Mutating a nanobody against a Nocardia DUF6968 protein

The target was a DUF6968 domain-containing protein from Nocardia, with the sequence: MDWKHDQIARRELQRGDTPVIVRIGRPYQEGISWFCPFRIEGLQNEPFEQAAGGADSVQALYLGLKMIDTVLNSFNADGSITWDGEADLGFPRTSVSGG

The starting nanobody, numbered sequentially along its chain, was: QVQLVESGGGLVQPGGSLRLSCAASGFTFSDYSMNWVRQPPGKGLEWVSGISNKYDIKTYADSVEGRFTIIRDNDKKMVYLQMTSLKTEDTAVYYCAKDRNTRSWTMGYILVLESEGQGTQVTVSS

All structures and outcomes here were computed rather than measured, and real binding may differ.

The first design put arginine in place of the binder's Tyr55, and was predicted to bind much more weakly than the starting nanobody. The tyrosine had rested against Gln44, Phe48 and Phe75 of the target. With arginine, the binder could not be placed reliably, so there were no new contacts to compare. A charged, flexible side chain was probably a poor partner for the two phenylalanines.

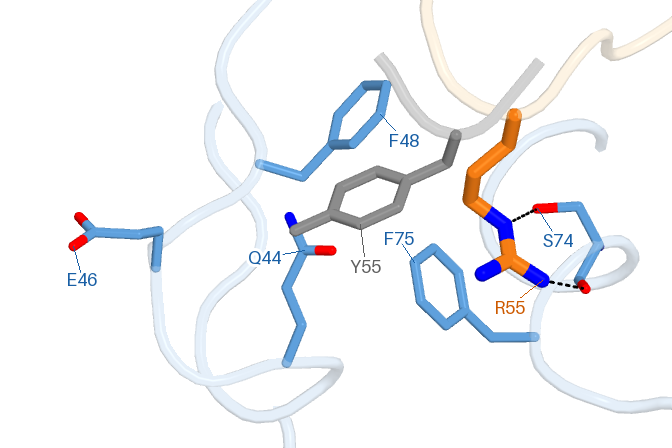
Arginine in place of binder Tyr55 near target Gln44, Phe48 and Phe75, with the old side chain gray, the new one orange and target residues blue. The close-ups each come from a single predicted structure, whose polar contacts are dashed; the description keeps to bonds found in a majority of the models.

With tryptophan in place of Tyr55, the nanobody was predicted to bind more tightly. The larger ring kept the tyrosine's contacts and also reached the target's Leu43, Pro47 and Val71. Fuller coverage of this mostly nonpolar patch apparently outweighed a lost contact between binder Ile57 and target Ser74. This became the working design, on which further mutations were made.

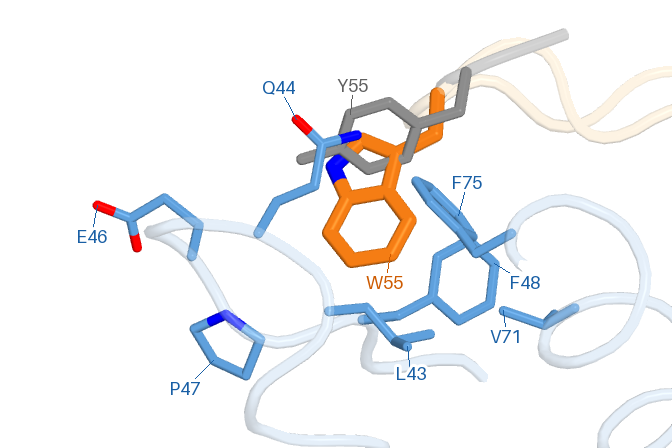
Tryptophan in place of binder Tyr55, with target Leu43, Pro47, Phe48, Val71 and Phe75.

Tyrosine in place of Trp55, together with proline in place of Met107, gave a design predicted to bind far more weakly. Met107 had lain against Lys66 and Met67 on a target helix, and the mutant had no dependable bound arrangement. Since it differed from the starting nanobody only by the proline, the likely trouble was removal of the methionine side chain or a constraint on the loop's backbone, on top of losing the tryptophan.

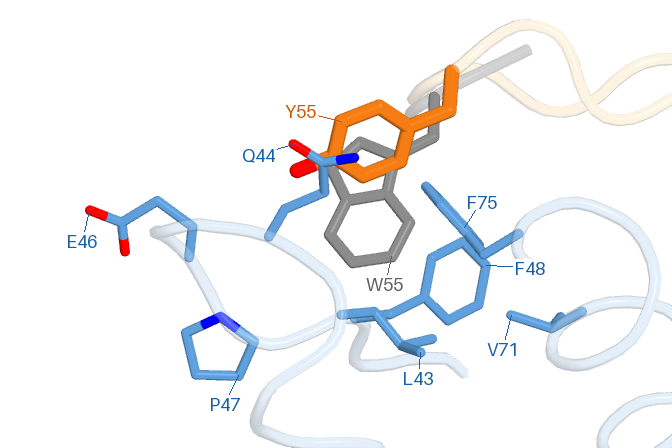
Tyrosine in place of binder Trp55, with target Leu43, Pro47, Phe48 and Phe75.

The next design carried leucine in place of both Lys54 and Tyr109, and was predicted to bind much more weakly than the working design. Position 54 touched target Phe48 either way. Tyr109 had hydrogen-bonded to the target's Ser33 and lain across Ser33, Gly53, Gly54 and Ala55, whereas leucine reached only Gly54 and Ala55. Binder Met107 gained a contact with target Leu63. Glycines leave a strand's backbone exposed, which may suit a flat ring better than a branched chain, although the two mutations were not separated.

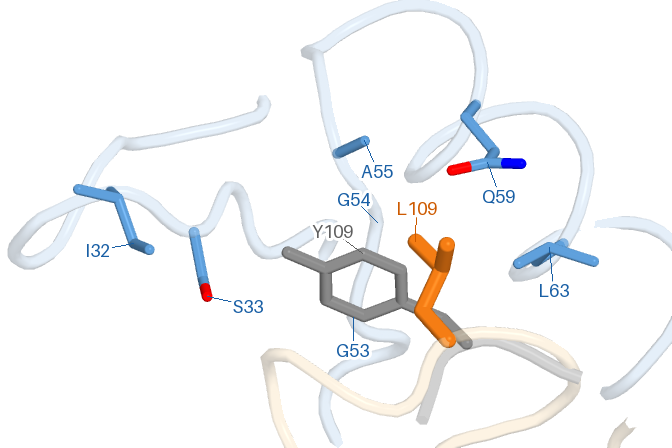
Leucine in place of binder Tyr109, with target Ser33, Gly53, Gly54 and Ala55.

When isoleucine in place of the binder's own Ser33 accompanied leucine in place of Tyr109, the nanobody was again predicted to bind far more weakly. That serine had only grazed target Gln50. No trustworthy model of the complex emerged, so any cost of the bulkier isoleucine could not be distinguished from the loss of the tyrosine.

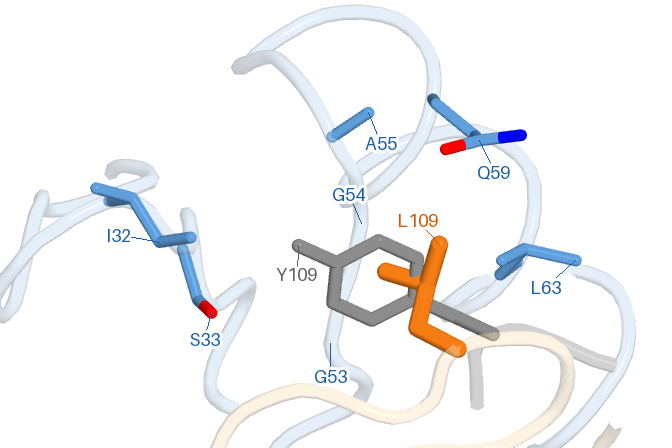
Leucine in place of binder Tyr109, near target Ser33 and Gly53 to Ala55.

Phenylalanine in place of both Ser52 and Tyr109 produced a design predicted to bind much more weakly. Phe109 preserved the tyrosine's packing but had no hydroxyl to offer target Ser33. Phe52 pressed against target Phe48 and Gln50, where serine had hardly reached Phe48. Meanwhile, binder Asn53 lost its hydrogen bond to Gln50, and Trp55 lost touch with target Leu43 and Pro47. The added ring may have displaced its neighbours, and either mutation could have contributed.

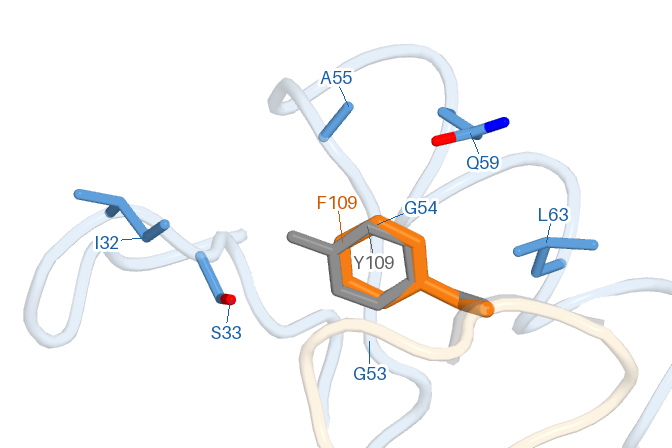
Phenylalanine in place of binder Tyr109, with target Ser33, Gly53, Gly54 and Ala55.

A design with tyrosine in place of Trp105 and histidine in place of Tyr109 was predicted to bind far more weakly. Tyr105 kept a backbone hydrogen bond with target Ala51 and contacts with Gln50 and Met67, but gave up the target's Phe38, Phe48 and Val71. His109 still covered target Gly53 to Ala55 but no longer touched or bonded to Ser33, and binder Met107 parted from target Lys66. With losses at both mutated sites, neither could be blamed alone.

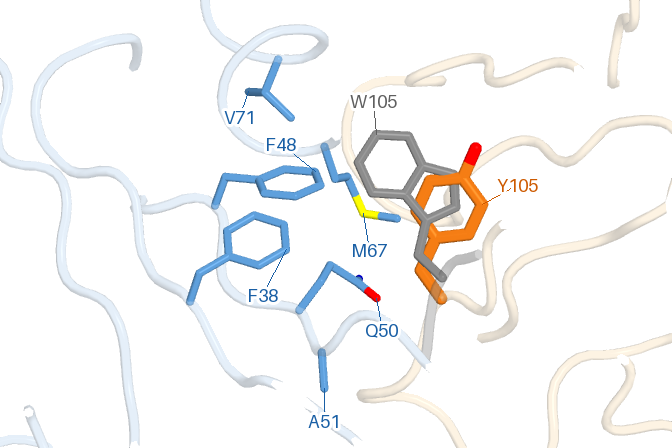
Tyrosine in place of binder Trp105, with target Phe38, Phe48, Ala51, Met67 and Val71.

Tyrosine in place of Arg103 was then paired with phenylalanine in place of Trp105, and this design was predicted to bind more tightly. Both positions kept their backbone hydrogen bonds with Ala51 in a target strand, and Tyr103 added a hydrogen bond to target Glu30. Of the tryptophan's packing partners, Phe105 retained only Met67. The new bond may have helped, or the smaller ring may have fitted more easily, but the gain belonged to the pair. Both mutations joined Trp55 in the working design.

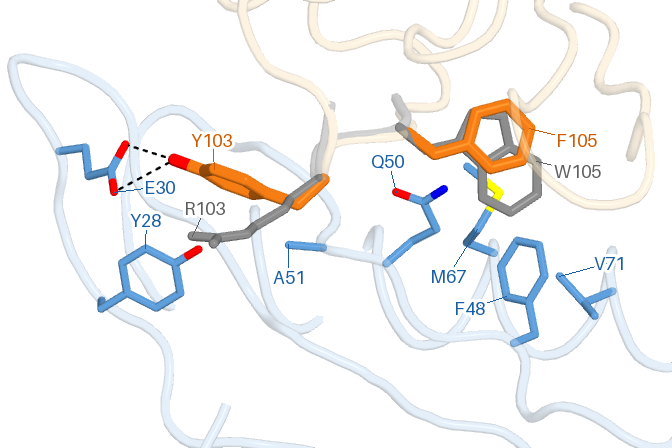
Tyrosine in place of binder Arg103 and phenylalanine in place of Trp105, with target Glu30, Ala51 and Met67.

With tyrosine in place of its Ser33, the binder was predicted to bind much more weakly. The serine had made no consistent contact, while the tyrosine leaned on target Gln50. Backbone hydrogen bonds appeared from binder Ser104 to target Gln50 and from binder Phe105 to target Gly53. However, the binder's Asn53 lost its bond to Gln50, and its Lys54 and Trp55 drew away from target Phe48 and Leu43, respectively. The large ring seemed to win its place at the expense of that neighbouring loop.

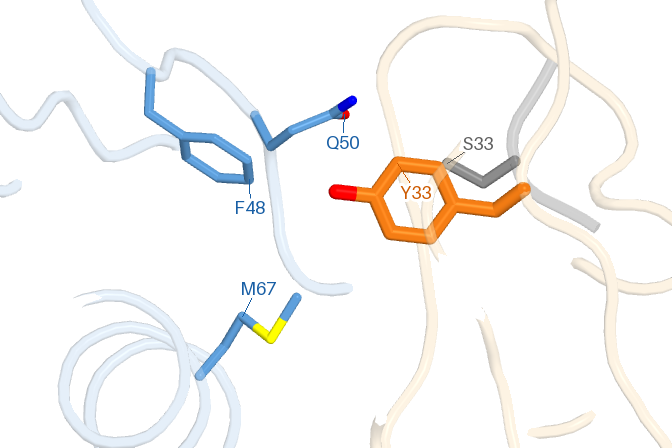
Tyrosine in place of binder Ser33, with target Phe48, Gln50 and Met67.

Proline in place of Tyr103 and leucine in place of Tyr109 gave a design predicted to bind far more weakly. Its position on the target was too uncertain for contacts to be read. Proline lacks a backbone amide hydrogen and a polar side chain, so it could have disrupted the bonds to target Ala51 and Glu30, while leucine could not replace the bond to target Ser33.

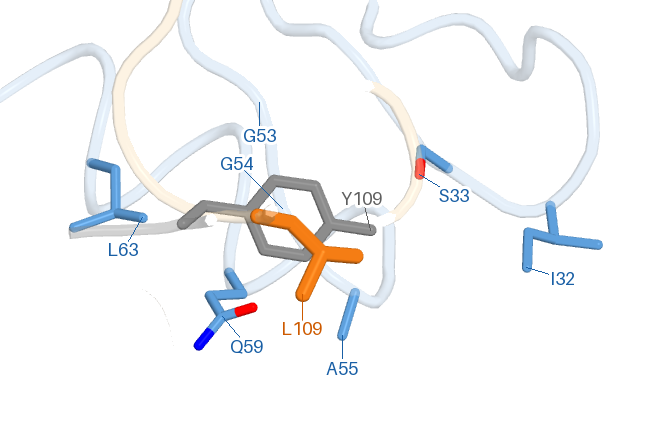
Leucine in place of binder Tyr109, beside target Ser33, Gly53, Gly54 and Ala55.

Leucine in place of Ile57 was predicted to make the nanobody bind much more weakly. Isoleucine had touched both Phe48 on a target strand and Val71 on a target helix. Leucine touched only the helix, at Thr70 and Val71, while binder Trp55 gained a hydrogen bond to target Gln44. Isoleucine's branch near the backbone may have fitted Phe48 better, but the contacts did not fully explain so large an effect.

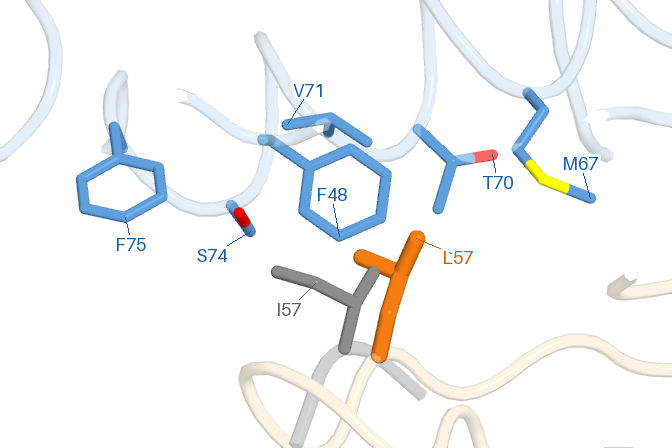
Leucine in place of binder Ile57, with target Phe48, Thr70 and Val71.

Another design had phenylalanine in place of Ser104 and tyrosine in place of Met107. It was predicted to bind more weakly. Phe104 stayed against target Phe35 and made a backbone hydrogen bond to Gln50. Tyr107 kept the methionine's contacts with target Lys66, Met67 and Thr94 and bonded to the Thr94 backbone, and binder Thr59 reached target Thr70. These additions did not explain the outcome, though accommodating two bulky rings might have strained the loop.

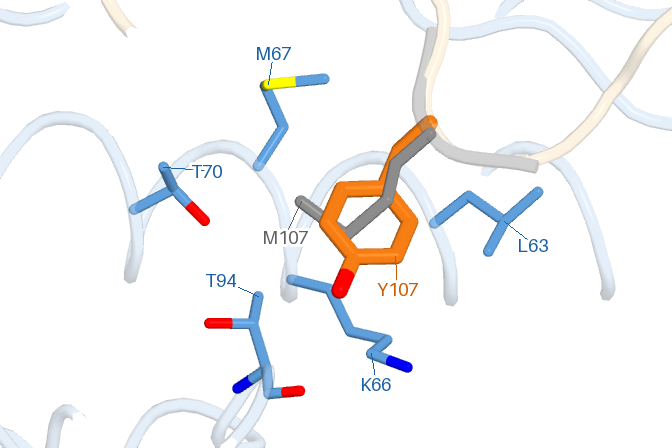
Tyrosine in place of binder Met107, with target Lys66, Met67 and Thr94.

With glycine in place of Leu111 and threonine in place of Val112, the design was predicted to bind more tightly. Little changed locally: Leu111 had skimmed target Ile32 and Ser33, glycine skimmed only Ser33, and position 112 remained on target Phe35. Elsewhere, binder Ser104 gained a backbone hydrogen bond to target Gln50, and Met107 reached target Leu63. Together, the flexible glycine and more polar threonine may have let the loop settle differently. Both were carried into the working design.

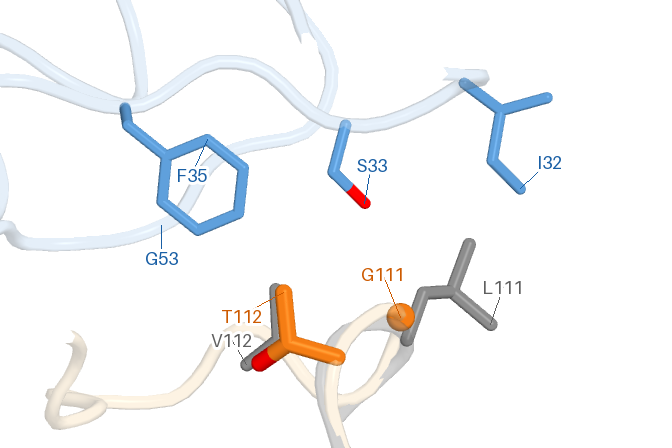
Glycine in place of binder Leu111 and threonine in place of Val112, with target Ile32, Ser33 and Phe35.

Leucine in place of Ser104 yielded a design predicted to bind more weakly. It preserved the contact with target Phe35 and the backbone bond to Gln50, and it also touched Ala51, but binder Lys54 lost target Phe48. Taken with the earlier phenylalanine design, this suggested that a small side chain suited position 104, where the loop ran close along the target strand.

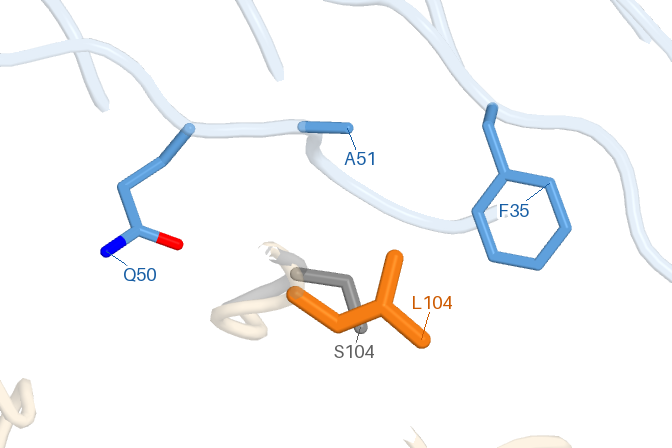
Leucine in place of binder Ser104, with target Phe35, Gln50 and Ala51.

Given tyrosine in place of Phe105, the nanobody was predicted to bind more weakly. The ring still met target Met67, and the backbone bonded to target Gly53 as well as Ala51, so no lost contact accounted for the result. One possibility was that the added hydroxyl was costly to hold in largely nonpolar surroundings.

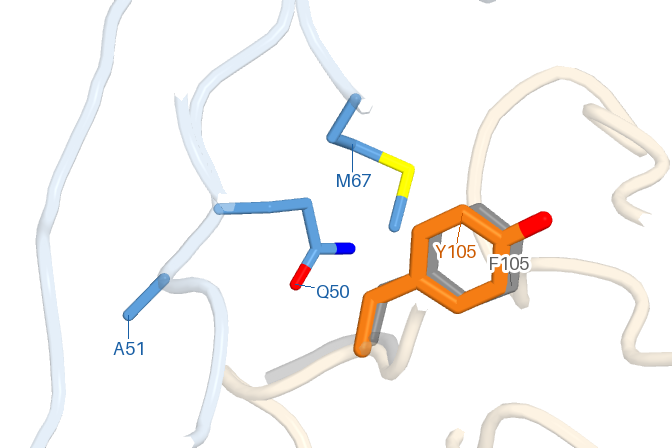
Tyrosine in place of binder Phe105, with target Gln50, Ala51 and Met67.

A design with arginine in place of Tyr109 was predicted to bind much more weakly. Arginine kept the hydrogen bond to target Ser33, lay along Gly53 to Ala55 and added a bond to the Gly54 backbone. It no longer packed against Ser33, however, and binder Met107 lost target Leu63. This single mutation suggested that hydrogen bonding was not enough at position 109, and that the rigid, uncharged ring mattered too.

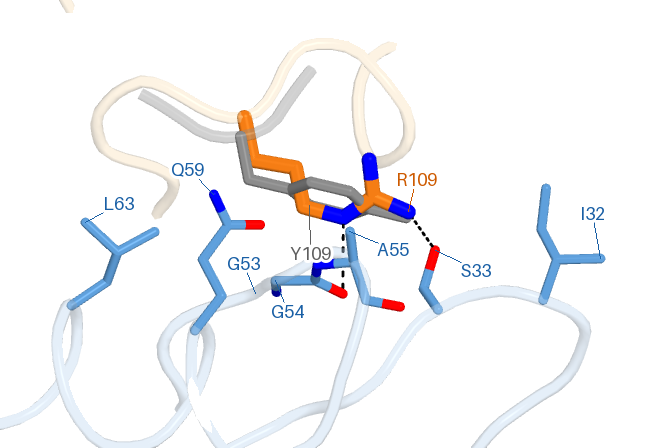
Arginine in place of binder Tyr109, with target Ser33, Gly53, Gly54, Ala55 and Leu63.

Tyrosine in place of Trp55 and valine in place of Thr112 restored two starting residues, and the result was predicted to bind more weakly than the working design. Valine met target Phe35 as threonine had. Tyr55 bonded to the backbone of target Glu46 but did not reach Leu43, Pro47 or Val71. Binder Ile57 gained target Phe75, while Lys54 lost target Phe48. The reduced coverage agreed with the earlier preference for tryptophan, though valine may have contributed.

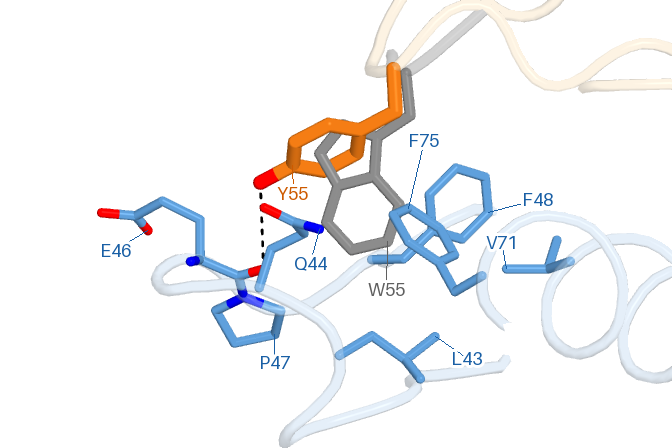
Tyrosine in place of binder Trp55, with target Leu43, Glu46, Pro47, Phe48 and Val71.

The best design overall therefore carried Trp55, Tyr103, Phe105, Gly111 and Thr112. It was predicted to bind much more tightly than the starting nanobody, with a confidently modelled interface. Its sequence was: QVQLVESGGGLVQPGGSLRLSCAASGFTFSDYSMNWVRQPPGKGLEWVSGISNKWDIKTYADSVEGRFTIIRDNDKKMVYLQMTSLKTEDTAVYYCAKDRNTYSFTMGYIGTLESEGQGTQVTVSS

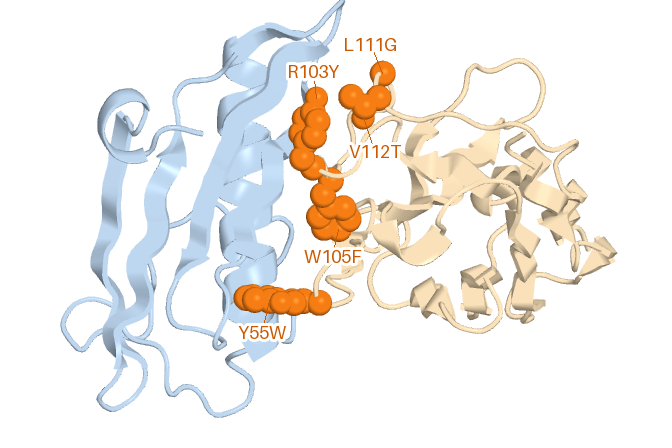
The whole final complex, with the target pale blue, the binder pale orange and the side chains that differ from the start as orange spheres.

Against this target, the predictions favored an interface carried by two binder loops. In the first, position 55 did best with a broad tryptophan ring over the target patch that included Leu43, Pro47, Phe48, Val71 and Phe75. Beside it, binder Ile57 bridged target Phe48 and Val71, Lys54 rested on Phe48, and Asn53 hydrogen-bonded to target Gln50.

In the second loop, the predictions favored backbone pairing with target Ala51, with binder Tyr103 reaching target Glu30, a small Ser104 beside target Phe35, and a nonpolar Phe105 on target Met67. Binder Met107 lay along the target helix, and Tyr109 supplied both a flat ring for target Gly53 to Ala55 and a hydroxyl for target Ser33. Tyr103 and Phe105 improved the prediction as a pair, as did Gly111 and Thr112.

The predictions argued against arginine at binder positions 55 or 109, leucine at 57, tyrosine at 105 and added bulk at 33 or 104. Less directly, they also disfavored bulk at 52 and proline at 103 or 107. Extra contacts were no guarantee of tighter predicted binding, especially when they came at the expense of those made by binder residues 53 to 57.